The target is glycine cleavage system protein H from an unclassified Desulfovibrio: MSLIPEDLRYSKDHMWVRMKDGEAVIGVTDYAQAQMDGITYMRIPSAGSHLAVGEVCGMVESSKPTKDLICPVKGEVAEANVALDSTPELCNKDPYGKGWILRIKTVEAPKDLMDAAAYADFCKTASK

The starting binder is a nanobody, numbered sequentially along its chain: EVQLVESGGGLVQAGGSLRLSCVASGITGGLNFMAWYRQPPGNERDWVATILDNRLYYADSVKGRFTVSRDNAKNTLYLQMNSLEPEDTATYYCWDLDRGIWGQGTLVTVSS

The predicted pose of the binder on its target:
């Protein structure tokens, strides 16, 4: 099974993006969650918030140092995943499915996102 | 009920400074996830700065010139703007990302 789904786009800050019909769903990649062993808390913004590319849109607490969530798209938060309030480990167990974080209405295609192959290469070189 | 009110905007010459305030009323629990945005005339809103708990973040265009801070005893968010340039001319808004609310803005005009 691929660690990096082929139908998604990826940021240098280890966020995945699923684009459909003027909306983007975002979350942390399987690579990123593996470095955040045992996620215990997620801080994310409320629906109605406007976010820019590169803006901090939350943070993750785990047994490792706190990690900032860096928004990979520009738009308005339509929905935040409320399941993460009680079950933040969904980001560890199912990062591309139930571990989604925000659904964002976006008016423009995000740029500077990688496809799966480019992201896989990025993870190899960034680790060095 | 819950409101954010910005103030401190005005006309200033390039190279000058201003301090913006955003007073929150009707809240409990402090100002812990707050941002400043700006909307230049005829353009879309741009992100300026964010405070998340004790962490500070800045857009590249303002880094080193602007400082975000807060005083939770006064329920007030601040933006200290130094070395102002004409391209900083905009309406500045504060935004509470925990509560999903924003103010009506304060106009800053930087003349050369």
């Amino acid at each position: 099974m691929s660690l990096i789904p082929e139908d998604l786009r990826y940021s240098k800050d280890h966020m995945w993006v699923r684009m459909k019909d003027g909306e983007a769903v975002i979350g942390v990649t399987d690579y990123a969650q593996a470095q955040m062993d045992g996620i215990t808390y997620m801080r994310i913004p409320s629906a109605g918030s406007h976010l820019a590319v590169g803006e901090v849109c939350g943070m993750v607490e785990s047994s490792k140092p706190t990690k900032d969530l860096i928004c990979p798209v520009k738009g308005e938060v339509a929905e935040a995943n409320v399941a993460l309030d009680s079950t933040p480990e969904l980001c560890n167990k199912d990062p591309y499915g139930k571990g989604w974080i925000l659904r964002i209405k976006t008016v423009e295609a995000p740029k500077d996102l990688m496809d799966a192959a480019a992201y896989a290469d990025f993870c190899k070189t960034a680790s060095k | 009920e819950v409101q954010l009110v910005e103030s401190g905007g005005g006309l200033v010459q390039a190279g000058g400074s201003l301090r913006l305030s955003c007073v929150a009323s009707g809240i409990t629990g402090g100002l812990n996830f707050m941002a400043w945005y700006r909307q230049p005339p005829g353009n879309e809103r741009d992100w300026v700065a964010t405070i998340l708990d004790n962490r500070l973040y800045y857009a590249d265009s303002v880094k080193g010139r602007f400082t975000v801070s807060r005083d939770n005893a006064k329920n007030t968010l601040y933006l200290q703007m130094n070395s102002l340039e004409p391209e900083d001319t905009a309406t500045y808004y504060c935004w509470d990302l925990d509560r999903g609310i924003w103010g009506q803005g304060t106009l800053v005009t930087v003349s050369s």

The site spans the target's strands and loops from Arg43 to Met59, along with Asp68 and Lys74. The binder reaches it with all three CDR loops and the framework residues Tyr37, Glu44 and Trp47. Nothing here is measured in a lab: the structures are predicted, and each effect is judged by computation. Each mutant is made from the best design so far, initially the starting binder, and compared with it.

What does D98E do in CDR3? It is predicted to be tolerated, with no real gain, so Asp98 stays. Glutamate keeps both the salt bridge to target Arg43 and the backbone hydrogen bond to target Ser46, suggesting that either length of acid fits.

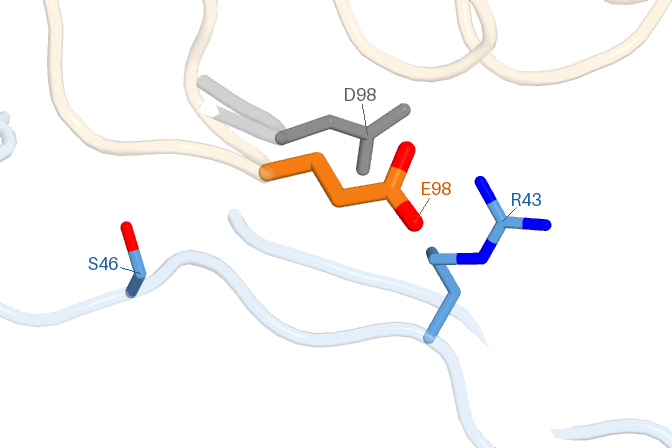
D98E beside target Arg43 and Ser46, with the old side chain gray, the new one orange and target residues blue. In every panel, a dashed line is a polar contact in that particular model; the discussion ignores those that don't recur across predictions.

How does N32D/T50Y/L52M/L97I, spread over all three CDRs, fare? It underperforms badly in silico and cannot be placed reliably on the target. Binder Asn32 and Thr50 only graze the site, but Leu52 lies against target Arg43, Gly58 and Met59, and Leu97 against target Pro45 and Ser49. Reshaping those leucines may spoil the fit, as may a bulky tyrosine.

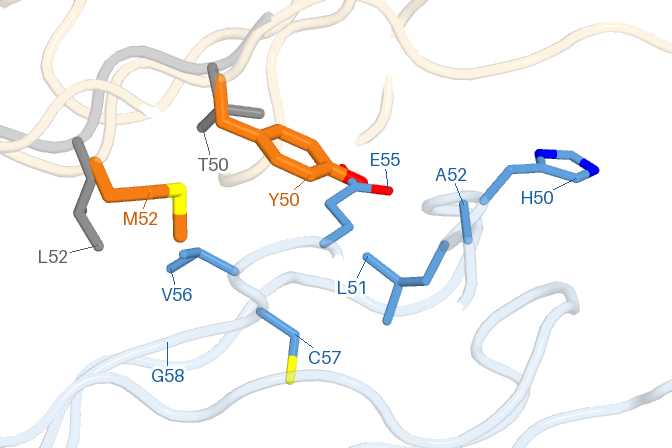
L52M and T50Y, overlaid on the earlier pose, near target Glu55, Val56 and Gly58.

What about T50K/L52Y/L97Q/G100T, in CDR2 and CDR3? This mutant comes out far behind in the prediction, with no trustworthy binding mode. Both packing leucines become more polar, and binder Gly100, at the fringe of target Ser46 and Ala47, loses flexibility. Their separate effects are unknown.

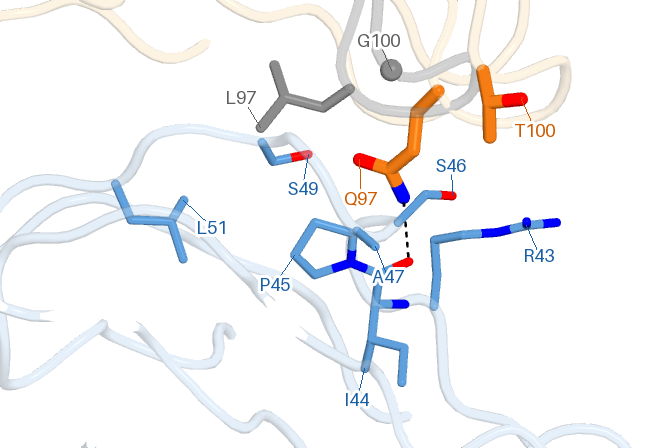
L97Q and G100T near target Pro45, Ser46, Ala47 and Ser49.

Where does N32D/L52P/Y57R/R99L land? It is predicted to be very damaging, and its position on the target is uncertain. Binder Tyr57 had rested on target Val56 and Asp68, hydrogen-bonding to the latter. Arginine gives up that ring, and proline may distort CDR2.

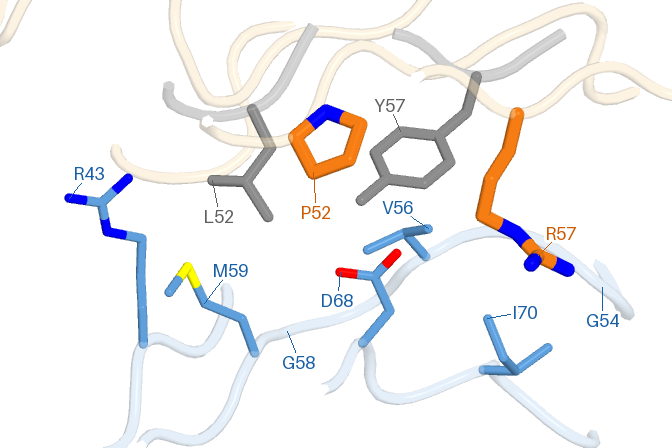
Y57R and L52P near target Arg43, Val56 and Asp68.

How does L52I/R55I/Y57I/D98N compare? It falls far behind in the prediction, without a dependable docked structure. Binder Arg55 had paired with target Asp68, and binder Asp98 with target Arg43. The replacements can form neither salt bridge, a plausible cost on top of the altered packing.

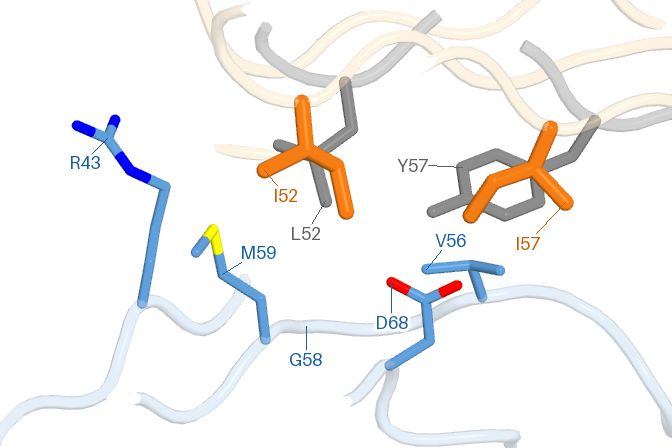
L52I and Y57I near target Val56, Met59 and Asp68.

What happens with Y57F in CDR2? The prediction is essentially unchanged, and Tyr57 is kept. Phenylalanine loses the hydrogen bond to target Asp68 but still sits against that residue and target Val56, so the hydroxyl appears dispensable.

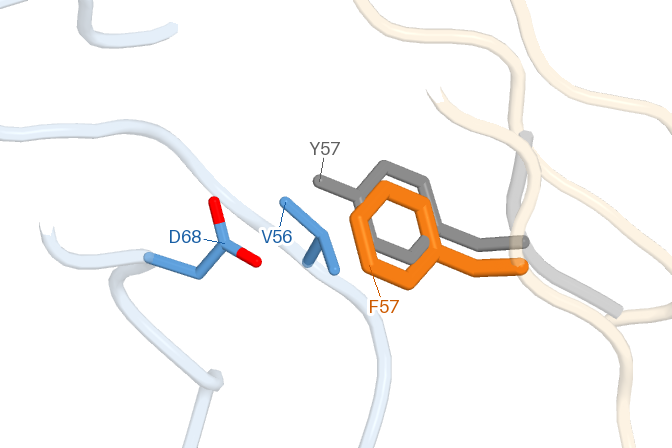
Y57F beside target Val56 and Asp68.

What follows from F33R/R55K/D98L, one substitution per CDR? The mutant strongly underperforms in silico, and no convincing complex emerges. Binder Phe33 had covered target Pro45 and Cys57. Putting a positive charge there while removing the acid at 98 could make the binder less welcoming to target Arg43.

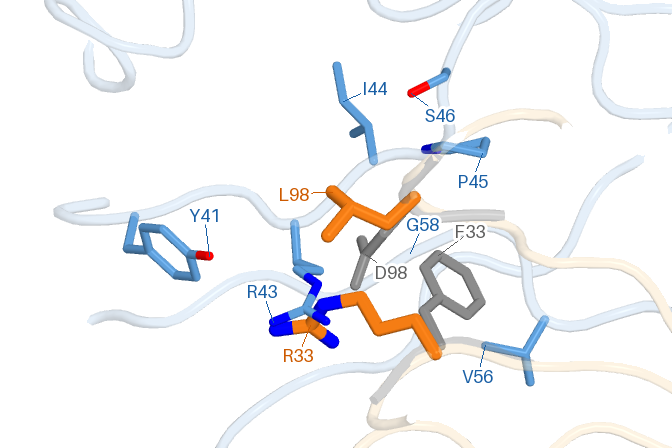
F33R and D98L, overlaid on the earlier pose, near target Arg43, Pro45 and Ser46.

How does L52I/Y57D/L97M/G100A turn out? It comes out behind in the prediction, with its placement unresolved. Both leucines change shape, and an aspartate replaces the ring beside target Asp68, where like charges could repel.

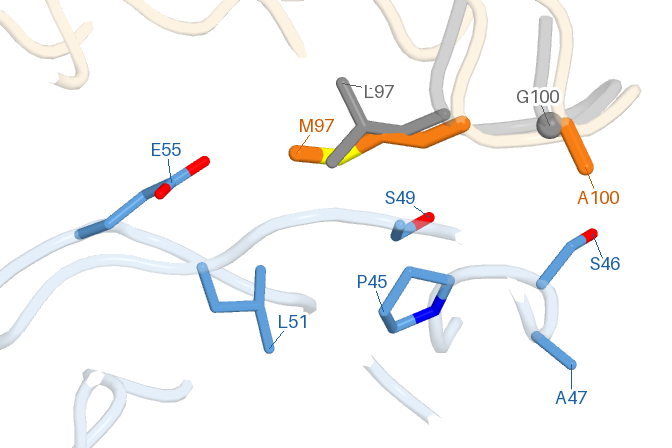
L97M and G100A near target Pro45, Ser46, Ala47 and Ser49.

What does L52T do by itself? It is predicted to be severely damaging, leaving no reliable binding mode. Here the effect belongs to one position. Threonine is shorter and more polar than leucine, and probably cannot cover the surface formed by target Arg43, Gly58 and Met59.

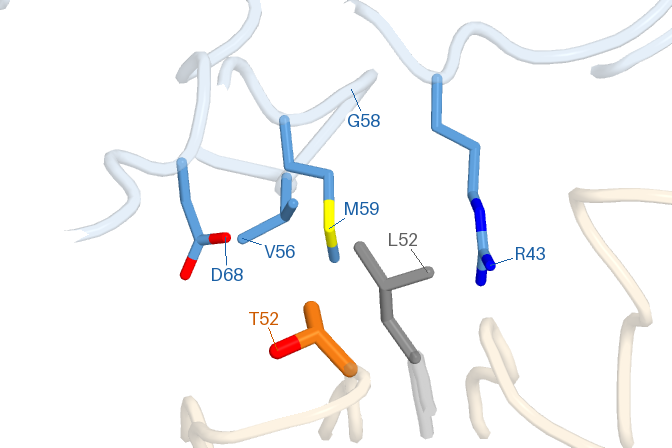
L52T near target Arg43, Gly58 and Met59.

And W95F, at the base of CDR3? It outperforms in silico and becomes the best design so far. Tryptophan had touched target Ser49 and His50. Phenylalanine keeps Ser49, while binder Trp102 takes up His50. With these neighbors, the smaller ring may let the surfaces settle together better.

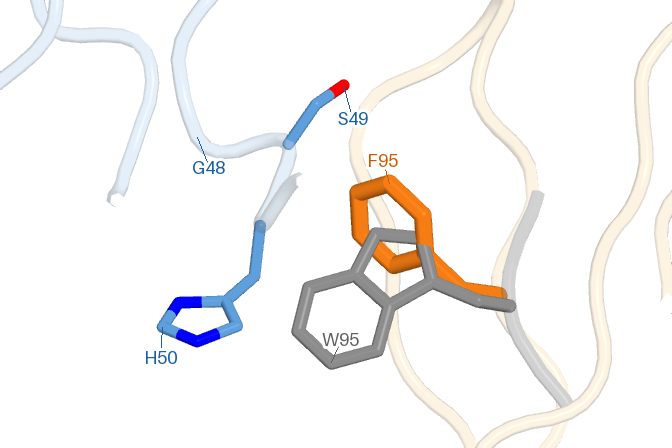
W95F beside target Gly48, Ser49 and His50.

With Phe95 in place, what does R55K/F95W/L97W/D98N do? It comes out far behind in the prediction and cannot be docked with certainty. Binder Leu97 had lain on target Pro45, with backbone hydrogen bonds to target Ser46. Two tryptophans may crowd this stretch, and asparagine forfeits the salt bridge to target Arg43.

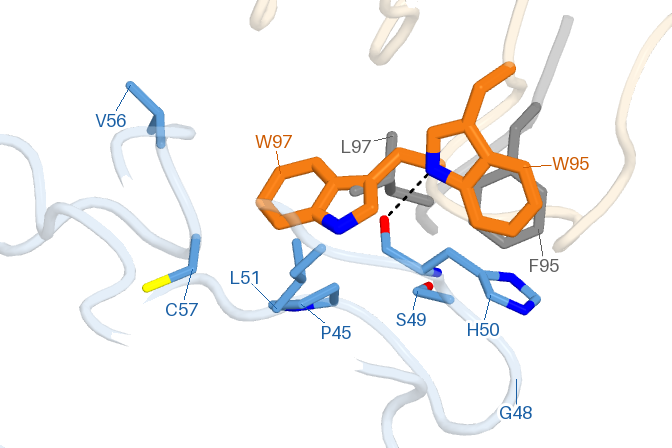
L97W and F95W near target Pro45, Ser49 and His50.

How does T28K/L52F/F95W perform? It underperforms by a wide margin in silico. Binder position 28 stays off the interface, Phe52 extends its reach to target Val56, and Trp95 meets target Gly48 and Ser49. However, binder Phe33, Arg55 and Tyr57 lose their packing on target Arg43, Thr66 and Asp68, respectively. These shifts do not readily explain so large a drop.

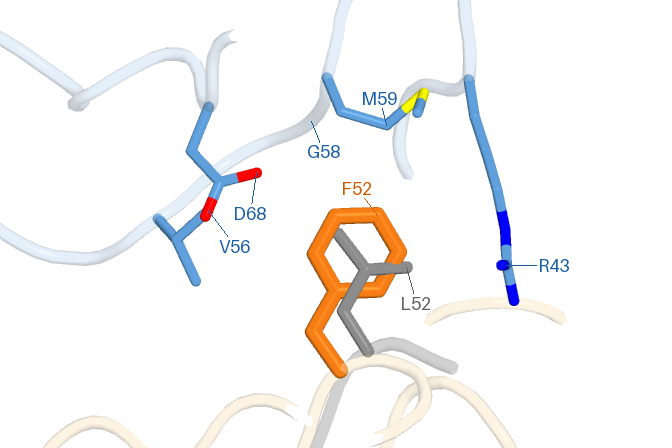
L52F near target Arg43, Val56, Gly58 and Met59.

What comes of F33W/L52F/L97F/G100N? It is predicted to be advantageous, and all four substitutions join Phe95 in the best design so far. Binder Trp33 adds target Ile44 to the Arg43, Pro45 and Cys57 already covered, and binder Phe52 spreads to target Val56 and Asp68. Phe97 trades target Pro45 and Ser46 for Ser49 and Leu51, while Asn100 hydrogen-bonds to the backbone of target Ala47. Broader packing may help, but no substitution earns the credit alone, and L52F also appeared in the previous mutant.

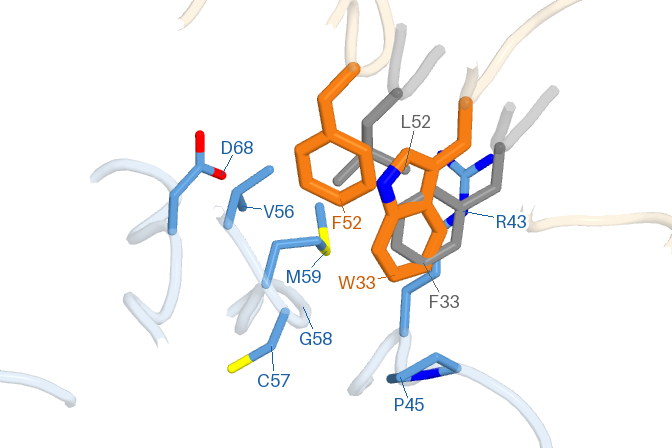
F33W and L52F near target Arg43, Pro45, Val56 and Met59.

What does F52I/D53G/R55S/Y57V, all in CDR2, do to this design? The prediction puts it far behind. Binder Ile52 and Val57 touch only target Val56. Gly53 loses the salt bridge that Asp53 made with target Arg43, and Ser55 offers target Asp68 only a hydrogen bond in place of a salt bridge. The loop seems to need more bulk, more charge or both.

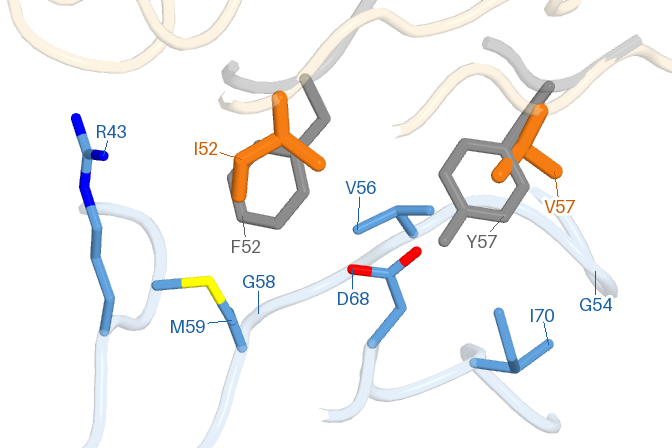
F52I and Y57V near target Arg43, Val56 and Asp68.

Where does N32D/M34V/F95W/N100G stand? It is predicted to be highly damaging. Binder position 32 still only brushes target Arg43, position 34 stays clear of the target, and Trp95 meets target Gly48 and Ser49. Gly100 gives up the hydrogen bond to target Ala47, which may contribute, as might a change in the binder's core at 34.

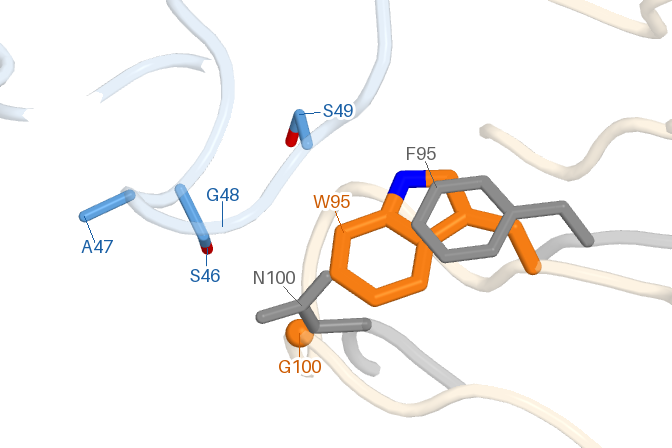
F95W and N100G near target Ser46, Ala47, Gly48 and Ser49.

What is the effect of F52T/F95W/F97I/N100R? This mutant underperforms sharply in silico. Binder Thr52 hydrogen-bonds to target Asp68 and Arg100 to target Ser46, but Thr52 leaves target Arg43 and Gly58, and positions 95 and 97 lose steady contact. Binder Trp33 slips off target Ile44 and Pro45, and the salt bridge from binder Asp53 breaks. The new hydrogen bonds apparently cannot compensate.

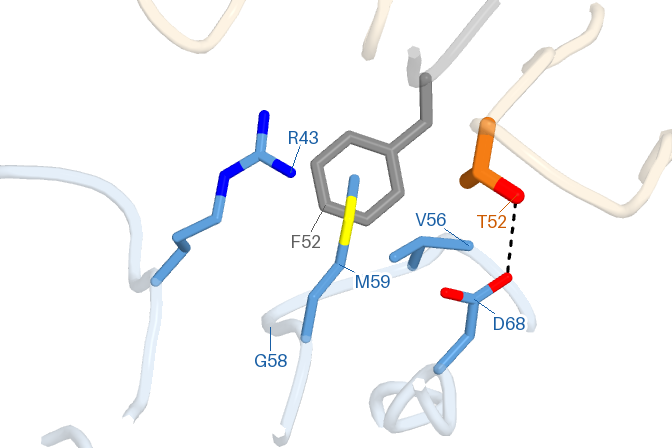
F52T near target Arg43, Val56, Met59 and Asp68.

How does F52L/F95W/F97K fare? It comes out ahead in the prediction and becomes the best design so far. Binder Lys97 exchanges packing on target Ser49 and Leu51 for a salt bridge with target Glu55 and a hydrogen bond to the backbone of target His50. Leu52 covers only target Arg43, Trp95 rests on target His50, and Asn100 shifts its hydrogen bond to the backbone of target Gly48. Lysine's long, charged side chain is a plausible source of the gain, though it is never tested alone.

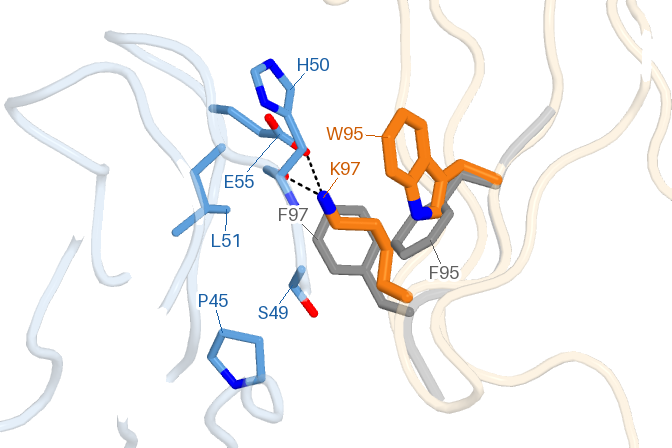
F97K and F95W near target Ser49, His50, Leu51 and Glu55.

What about R55K/Y57A/D98S? It is predicted to do heavy damage, with no credible placement on the target. Binder Arg55 had been lying against target Met59. Alanine removes the ring from target Val56 and Asp68, and serine removes an acid from target Arg43, so several losses may add up.

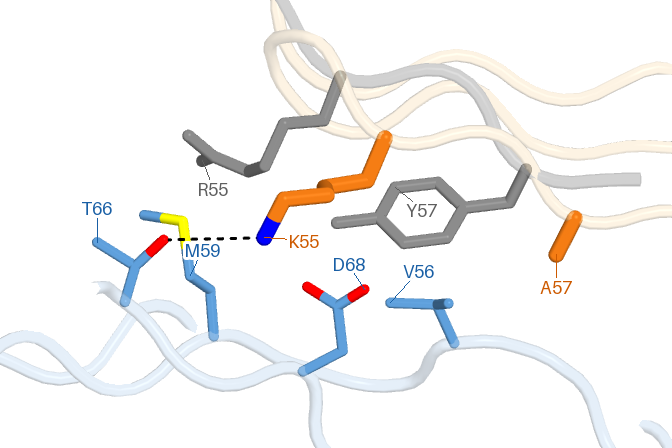
R55K and Y57A near target Val56, Met59 and Asp68.

What does D98Y do? It underperforms in silico, so Asp98 remains. Tyrosine lies against target Arg43 but cannot form the salt bridge, and binder Trp95 and Asn100 lose touch with target His50 and Gly48. Since glutamate was tolerated earlier, the negative charge probably matters, though the ring's bulk may also disturb CDR3.

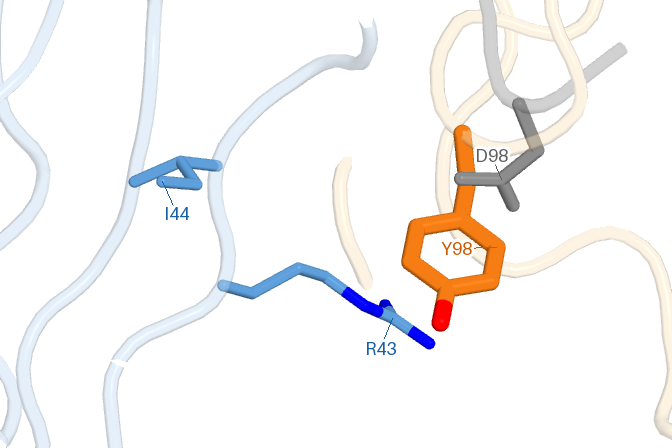
D98Y beside target Arg43 and Ile44.

The best design overall is the F52L/F95W/F97K mutant. It comes out far ahead of the starting binder, with a confidently predicted interface. Because positions 52 and 95 have reverted, its net changes are just F33W/L97K/G100N: EVQLVESGGGLVQAGGSLRLSCVASGITGGLNWMAWYRQPPGNERDWVATILDNRLYYADSVKGRFTVSRDNAKNTLYLQMNSLEPEDTATYYCWDKDRNIWGQGTLVTVSS

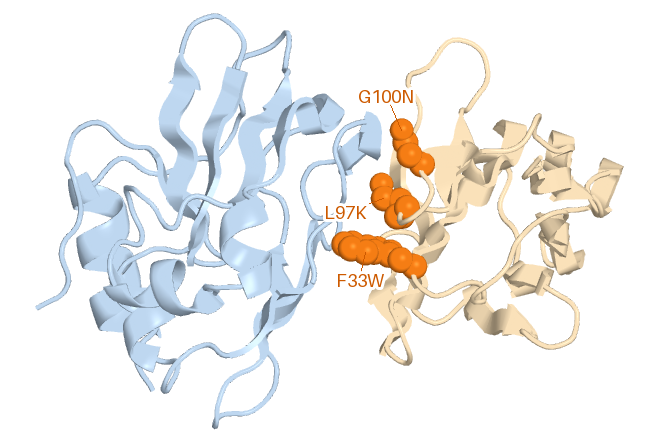
The final complex, with the target pale blue, the binder pale orange and side chains that differ from the start as orange spheres.

The predictions favor a binder that surrounds target Arg43 with acids at 53 and 98, an aromatic ring at 33 that also covers target Pro45 and Cys57, and a sizable hydrophobic side chain at 52. Leucine serves at 52, while phenylalanine depends on its neighbors, as does the choice of phenylalanine or tryptophan at 95. At 57, either tyrosine or phenylalanine suits target Val56 and Asp68.

Along target Gly48 to Glu55, the favored combination is lysine at 97 for Glu55 and the His50 backbone, with asparagine at 100 for the Gly48 backbone. The unchanged framework adds Tyr37 and Trp47 against target Glu55, and Glu44 paired with target Lys74.

The predictions most directly disfavor threonine at 52 and tyrosine in place of the acid at 98. Mutants that strip the ring from 57, or replace Asp53 or Arg55, also fare poorly, although those changes always come with others.